# Tuning a minibinder against a Bacteroides ParE-like toxin

The chemical problem at this site is that greasy side chains sit among polar and charged ones on a mostly helical surface. A binder has to cover the hydrophobic groups without leaving their polar neighbours buried and unpaired. The target is a ParE-like toxin from a Bacteroides type II toxin-antitoxin system, and the binder is a 68-residue miniprotein. All structures and outcomes here are computed predictions, plausible but untested at the bench.

Target sequence: MMKIAWTIRAQKRVIEILEYSQQEFGNKAADRLARTIEQKTLQLINNPFRGPVELILAKEKQISCRYLLVNPYKIIYYVDEKEETIFIVTLFHTHQHPSKLNREVGL

Starting binder: MNASEEMKKRIEEYLKKNGMKKLVELKEGVYIYKDKKGKYYIYSKKVGVLLKVEAESVEEVIEVWKND

Computed backbone of the complex, before any changes:
């Protein structure tokens, strides 16, 4: 059965996103966002390839990362079938410049 | 948040009960912890989350965190 592992960068991004949500929209909003992120990533255990391929990364880095949407954020993940592990690589705001995403994905 | 405050209390009780060692403060309210098995965690007190880290050393966590 697949496992979920978070990179250090992904954890930093989650914390930053939740802090921003808490500051701007309050504790309830941040809690809902945290639960949604958790629920979405847990769905990958039984359906690892449900997220579409992130085409920017496939084109520029030749890496087969996929994403889940938790509007306005993308959760970028990679499936390592040999290790039976889903790596949560980073999260980013969909309105950020794609060059930032390329810098954050260093598989 | 009400759930965040309750979760923070539960996390801190879990950390104490399991003898987790606080190693480093990455920034105000965000800490690296290590369990007795040598696994690393990041705890954010502000938002009430405890996240397991896939890392080989505390230095790796610090380096990635700071070089972002």
């Amino acid at each position: 059965m697949m496992k979920i592992a978070w990179t250090i960068r992904a954890q930093k991004r989650v914390i930053e996103i939740l802090e921003y949500s808490q500051q701007e929209f309050g504790n309830k909003a941040a809690d809902r966002l945290a639960r949604t992120i958790e629920q979405k990533t847990l769905q990958l255990i039984n359906n690892p390839f449900r997220g579409p391929v992130e085409l920017i990364l496939a084109k520029e880095k030749q890496i087969s990362c996929r994403y889940l949407l938790v509007n306005p954020y993308k959760i970028i993940y990679y499936v390592d079938e040999k290790e039976e592990t889903i790596f949560i690589v980073t999260l980013f705001h969909t309105h950020q410049h794609p060059s930032k995403l390329n810098r954050e994905v260093g598989l | 948040m009400n759930a965040s405050e309750e979760m923070k209390k539960r996390i801190e009780e879990y950390l104490k009960k399991n003898g987790m060692k606080k190693l480093v403060e990455l920034k105000e309210g965000v800490y690296i912890y290590k369990d007795k098995k040598g696994k690393y965690y990041i705890y954010s007190k502000k938002v009430g989350v405890l996240l397991k880290v896939e890392a080989e050393s505390v230095e790796e966590v610090i380096e990635v965190w700071k070089n972002d």

Each mutant is built on, and compared with, the best design so far, which I call the parent sequence. Edits always refer to the binder.

## 1. p.Lys46Leu

The p.Lys46Leu mutant is predicted to bind less avidly than the parent sequence. Either loop residue rests against target Glu19 and makes a backbone hydrogen bond to Gln22. With the contacts unchanged, my inference is that a positive charge helps beside the glutamate.

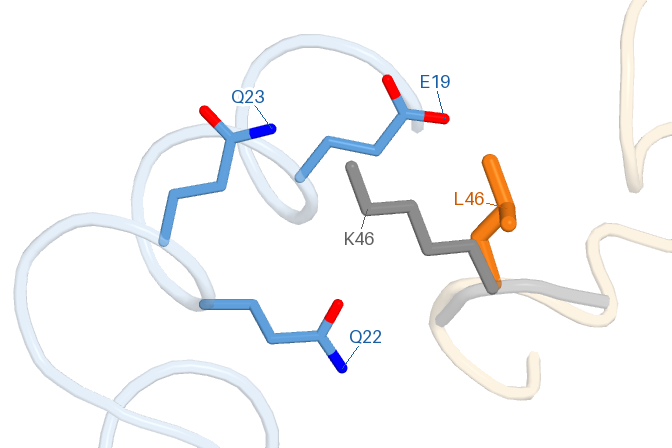
The p.Lys46Leu edit with target Glu19, Gln22 and Gln23; the old side chain is gray, the new one orange and the target's residues blue. Here and below, any dashes link polar atoms that lie close in one sampled model; the text counts only contacts that most of the models share.

## 2. p.Val30Phe and p.Ser44Trp

Here's my read on p.Val30Phe with p.Ser44Trp: a large predicted loss in affinity. The original residues, on strands 2 and 3, both touch target Ile15, while the mutant has no reliable placement. The aromatic rings may overcrowd that spot, though I can't apportion the blame.

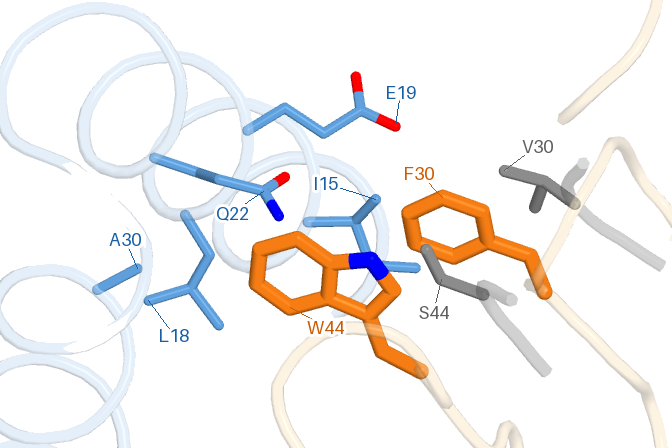
The p.Val30Phe and p.Ser44Trp edits with target Ile15, Leu18, Glu19, Gln22 and Ala30.

## 3. p.Leu51Asp

Predicted binding verdict for p.Leu51Asp: much worse. Binder Leu51, on strand 4, lies against target Gln11, and with aspartate no convincing complex forms. Partly burying a carboxylate there may cost too much in lost hydration.

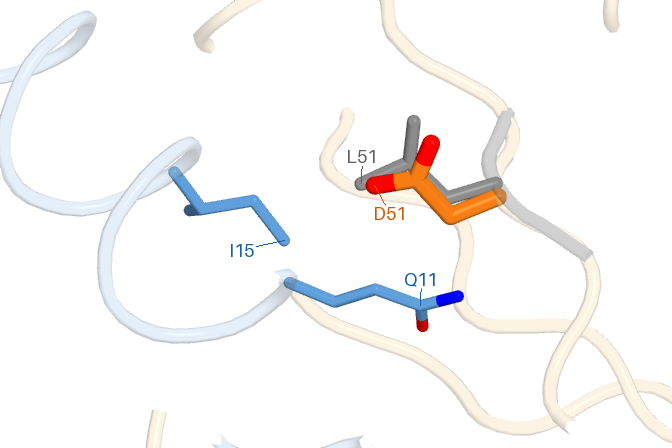
The p.Leu51Asp mutant laid onto the parent's pose, with target Gln11 and Ile15.

## 4. p.Ser44Lys

I'd call p.Ser44Lys a heavy loser for predicted binding. The small serine fits against target Ile15, but the lysine mutant cannot be placed with confidence. A long, charged chain probably fits poorly so close to that hydrophobic residue.

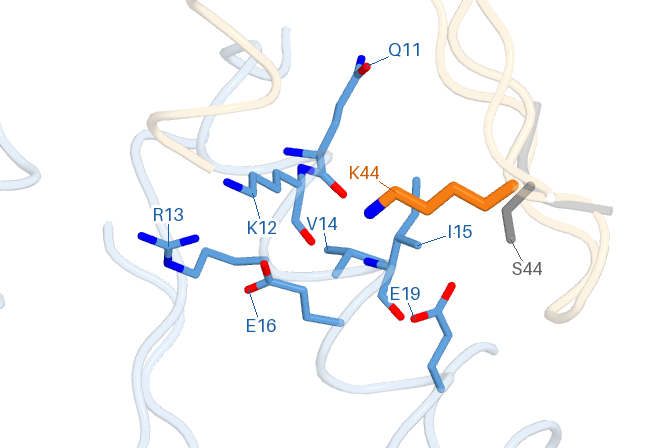
The p.Ser44Lys mutant laid onto the parent's pose, with target Gln11, Lys12, Val14, Ile15 and Glu19.

## 5. p.Ser44Met

Should the binder carry p.Ser44Met, its affinity is expected to fall sharply. Again the serine's contact with target Ile15 gives way to an uncertain binding mode. Methionine is uncharged, so size looks like the problem it shares with lysine.

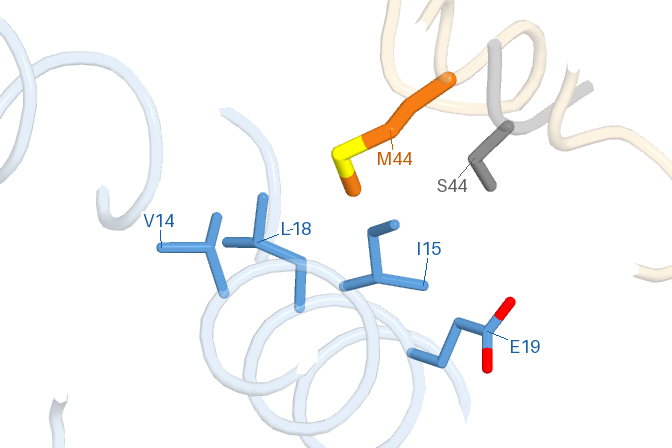
The p.Ser44Met edit with target Val14, Ile15, Leu18 and Glu19.

## 6. p.Lys9Arg

Here the binder carries p.Lys9Arg, and it roughly matches the parent sequence in modelled binding. Neither side chain at this helix 1 position keeps a contact with the target, and the charge is conserved. The starting design remains the parent sequence.

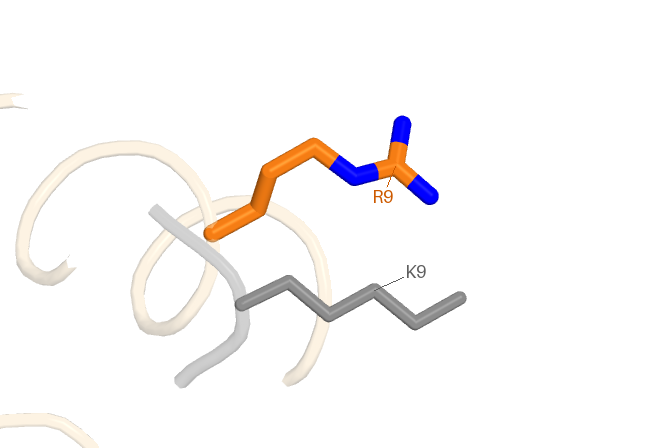
The p.Lys9Arg edit, with no target residue close enough to draw.

## 7. p.Asp68Ser

The p.Asp68Ser mutant is predicted to bind more avidly than the parent sequence. The binder's terminal aspartate forms salt bridges with target Arg9, Lys12 and Arg13, but also sits near the acidic Glu16 and Glu104. Serine instead leans on Arg9 and makes a backbone hydrogen bond to Lys12, while binder Trp65 gains contact with target Ile8.

Exposed salt bridges are often worth little, so less repulsion and better packing may outweigh their loss. This edit is carried forward.

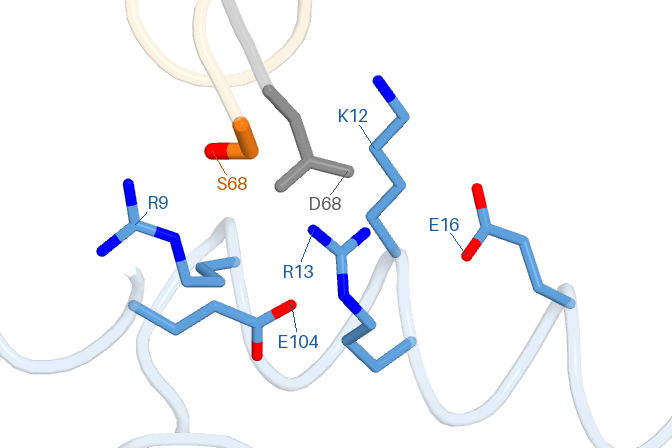
The p.Asp68Ser edit with target Arg9, Lys12, Arg13, Glu16 and Glu104.

## 8. p.Asn67Asp

My read on p.Asn67Asp: probably no real difference in predicted affinity. Either residue on helix 2 only grazes target Arg9, and the added charge makes no salt bridge. Asn67 stays.

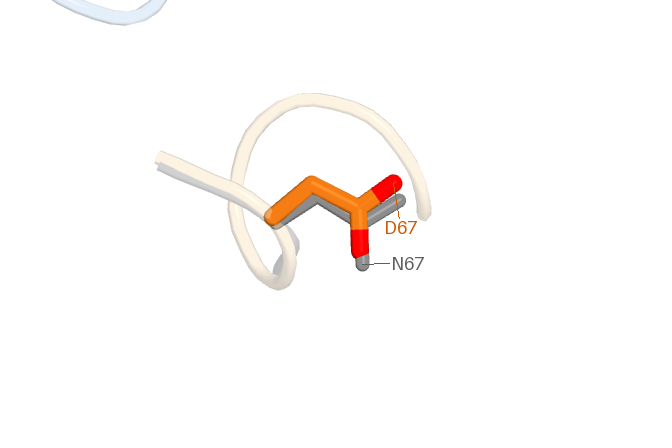
The p.Asn67Asp edit, with no target residue near enough to draw.

## 9. p.Leu51Ser

Predicted binding verdict for p.Leu51Ser: improved. Where leucine simply touches target Gln11, serine hydrogen bonds to it and to the backbone of target Trp6. The whole binder shifts: its Ile42 gains packing against target Ile8 and a backbone hydrogen bond to Gln11, and its Lys46 moves from target Glu19 to Leu18. Binder Val30 and Ser44 let go of target Ile15.

A small, neutral hydroxyl seems to satisfy these polar groups without the burial penalty of aspartate. Ser51 joins the parent sequence.

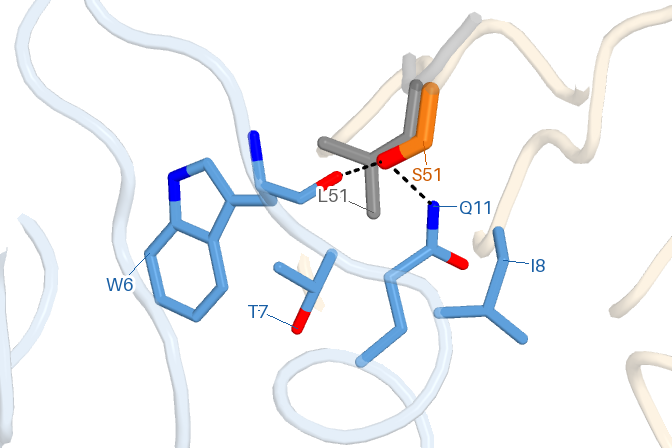
The p.Leu51Ser edit, with the old binder laid onto the new pose, beside target Trp6, Thr7, Ile8 and Gln11.

## 10. p.Val47Met

I'd call p.Val47Met a loser for modelled binding. In the shifted pose, this loop valine nestles against target Trp6, Val14 and Ile15. Methionine gives up Ile15 and extends to Leu18, Ala34, Ile37 and Glu38. The wider reach doesn't pay, perhaps because a flexible chain costs more to immobilize than a compact, branched one.

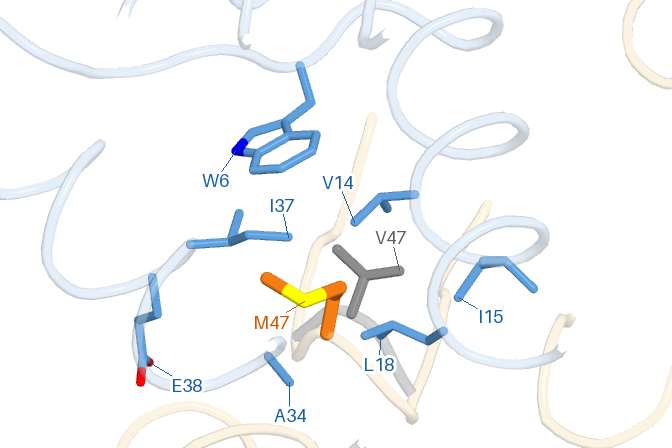
The p.Val47Met edit with target Trp6, Val14, Ile15, Leu18, Ala34, Ile37 and Glu38.

## 11. p.Ser68Gly

Should the binder carry p.Ser68Gly, its affinity is expected to fall. Ser68 now lies against target Ile8 and Arg9, whereas glycine offers only a backbone hydrogen bond to Lys12. Binder Ile42 also loses its backbone bond to target Gln11. The terminus apparently benefits from a small side chain to pack with.

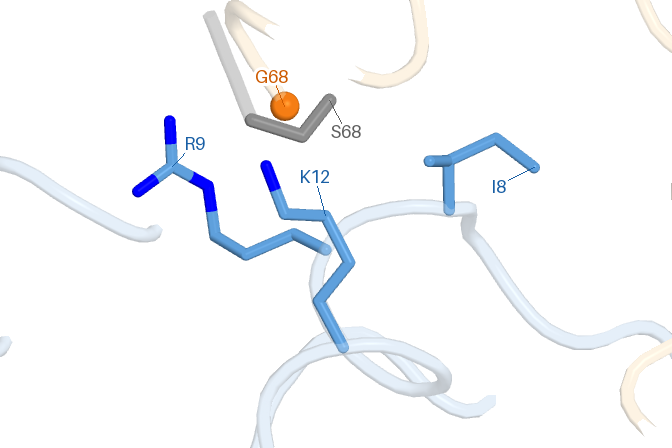
The p.Ser68Gly edit with target Ile8, Arg9 and Lys12.

## 12. p.Ala3Ser and p.Val64Leu

This binder carries p.Ala3Ser and p.Val64Leu, and it falls far short of the parent sequence in predicted binding. Loop residue Ala3 only brushes target Glu38, while Val64 on helix 2 sits against target Ile8. The mutant has no dependable pose. I suspect crowding at Ile8, but neither edit is tested alone.

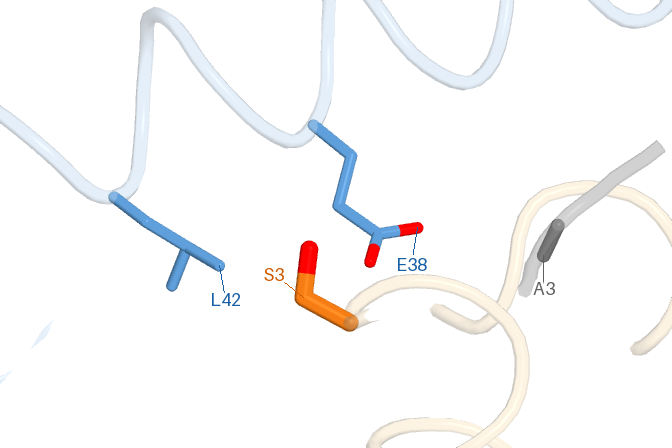
The p.Ala3Ser edit, with the mutant laid onto the parent's pose, beside target Glu38 and Leu42.

## 13. p.Ala3Lys and p.Ser51Thr

The mutant with p.Ala3Lys and p.Ser51Thr is predicted to bind far less avidly than the parent sequence. Binder Lys3 loses alanine's faint contact with target Glu38. Thr51 keeps the hydrogen bonds to target Trp6 and Gln11 and adds packing against Ile8. Binder Ser44 and Val49 gain contacts with Gln11, while Lys46 leaves target Leu18. These changes don't explain so large a drop, and either edit could be responsible.

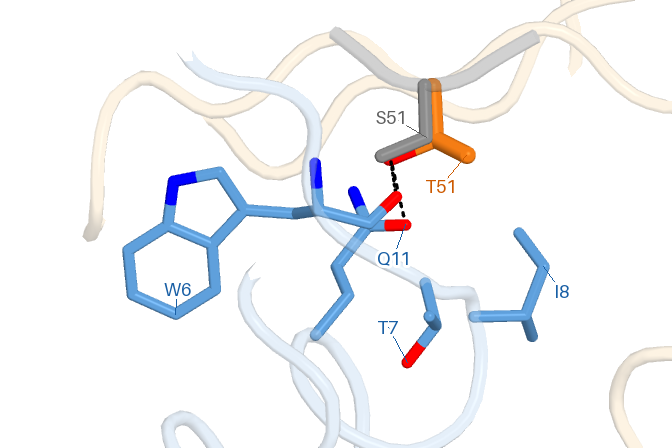
The p.Ser51Thr edit with target Trp6, Thr7, Ile8 and Gln11.

## 14. p.Leu50Ala

My read on p.Leu50Ala: a large loss in computed affinity. Leucine on strand 4 scarcely reaches target Gln11, and alanine only skims Trp6 and Gln11. Binder Ser44 and Ser51 actually gain contacts, though Ser68 comes off target Arg9. The interface offers little explanation, so Leu50 may be supporting the binder's own fold.

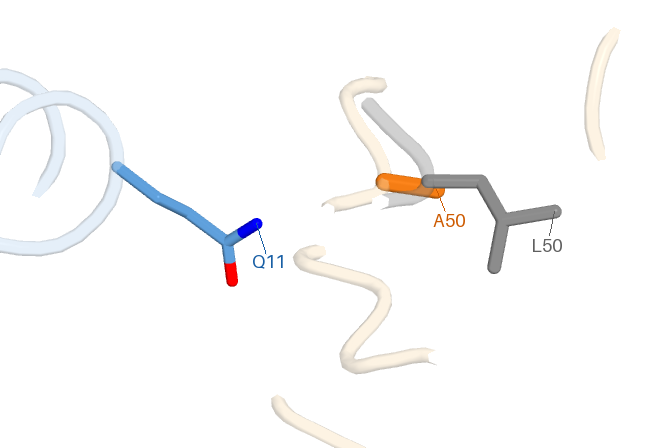
The p.Leu50Ala edit with target Gln11.

## 15. p.Ser4Ala

Predicted binding verdict for p.Ser4Ala: much worse. This loop serine hydrogen bonds to target Glu38 through both backbone and side chain, and alanine keeps only the backbone bond. Binder Lys46 also loses target Leu18, while Ser44 picks up Gln11. The hydroxyl, a good partner for a carboxylate, probably anchors this end of the binder.

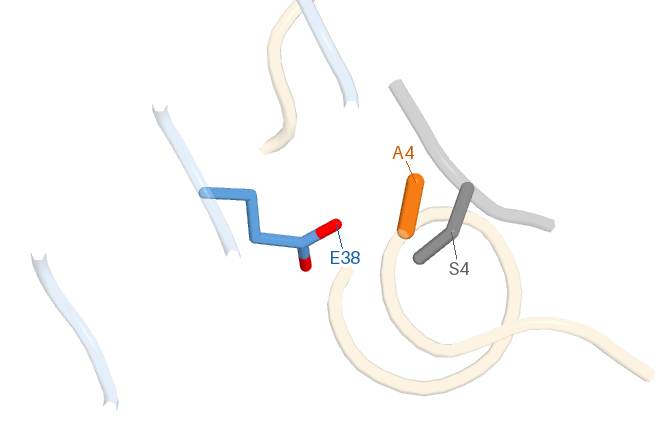
The p.Ser4Ala edit with target Glu38.

## 16. p.Met1Ser and p.Val49Ile

I'd call p.Met1Ser with p.Val49Ile a winner for predicted binding. Binder residue 1 hardly touches target Asp31 either way. On strand 4, Ile49 keeps valine's contacts with target Trp6 and Gln11 and also reaches Val14. Binder Ser44 gains packing against Gln11, and Val47 takes over target Leu18 from Lys46.

The extra carbon plausibly fills a hydrophobic gap, but the credit belongs to the pair. Both edits are carried forward.

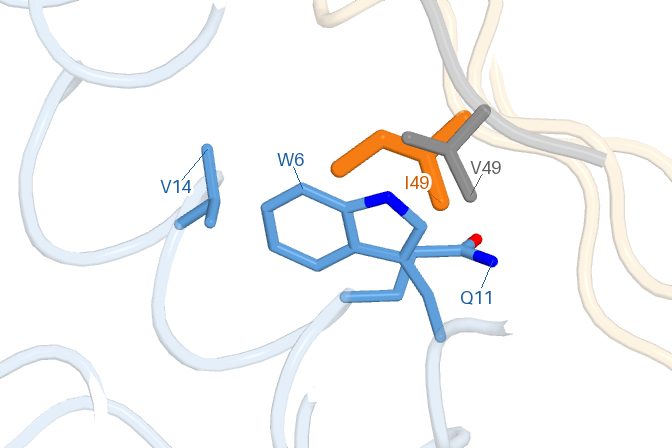
The p.Val49Ile edit with target Trp6, Gln11 and Val14.

## 17. p.Ser44Ile and p.Ile49Leu

Should the binder carry p.Ser44Ile and p.Ile49Leu, its affinity is expected to drop steeply. In the parent sequence, Ser44 hydrogen bonds to target Gln11 and fits against it and Ile15, while Ile49 covers target Trp6, Gln11 and Val14. The mutant yields no trustworthy complex. That matches the other enlargements at position 44, although leucine's different branching could contribute.

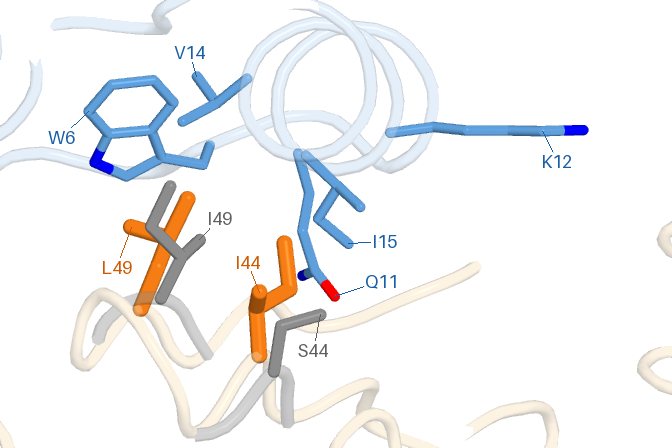
The mutant with p.Ser44Ile and p.Ile49Leu laid onto the parent's pose, with target Trp6, Gln11, Lys12, Val14 and Ile15.

## 18. p.Ser1Met and p.Ile42Asn

Here the binder carries p.Ser1Met and p.Ile42Asn, and it underperforms the parent sequence in modelled binding. The restored Met1 merely grazes target Asp31 and Arg35. On strand 3, Asn42 retains isoleucine's contacts with target Ile8 and Gln11 and adds a hydrogen bond to Gln11, but binder Trp65 loses Ile8. Poorer hydrophobic cover for Ile8 may outweigh the new bond, though the edits aren't separated.

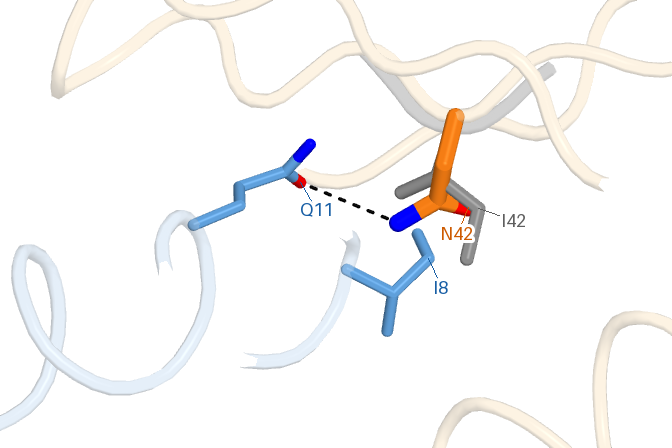
The p.Ile42Asn edit with target Ile8 and Gln11.

## What this target wants

The best design is mutant 16, which carries p.Met1Ser, p.Val49Ile, p.Leu51Ser and p.Asp68Ser. It is predicted to bind far better than the starting binder, and its interface is modelled with confidence.

Final binder: SNASEEMKKRIEEYLKKNGMKKLVELKEGVYIYKDKKGKYYIYSKKVGILSKVEAESVEEVIEVWKNS

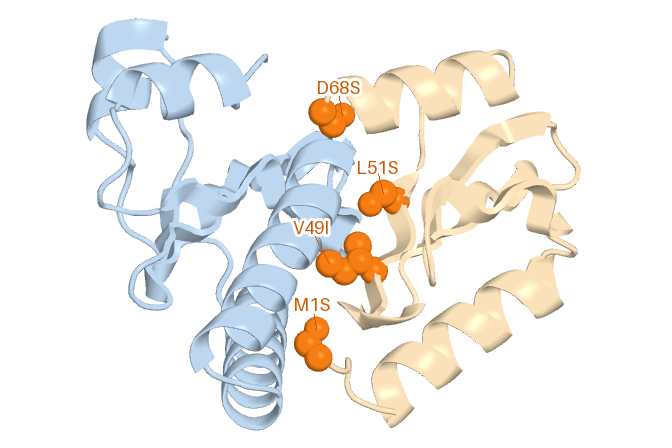
The final complex, with the target pale blue, the binder pale orange and the side chains that differ from the start as orange spheres.

The predictions favor small, neutral hydrogen bonding partners around target Gln11. Binder Ser44 and Ser51 fill that role, with Ser51 also holding the backbone of target Trp6. Around them, the model prefers hydrophobic cover: branched Val47 and Ile49 over target Trp6, Val14, Ile15 and Leu18, and binder Ile42, Val53, Val64 and Trp65 around target Ile8.

At the edges, the favored design pairs the hydroxyl of Ser4 with target Glu38, rests Met7 on target Glu38 and Leu42, and bridges Lys27 to target Glu19. Serine suits position 68 better than either aspartate or glycine.

The predictions argue against enlarging Ser44, putting aspartate at 51, leucine at 46 or methionine at 47, and trimming Ser4 or Leu50 to alanine. They favor side chains of the appropriate size and polarity over those that simply touch more of the target.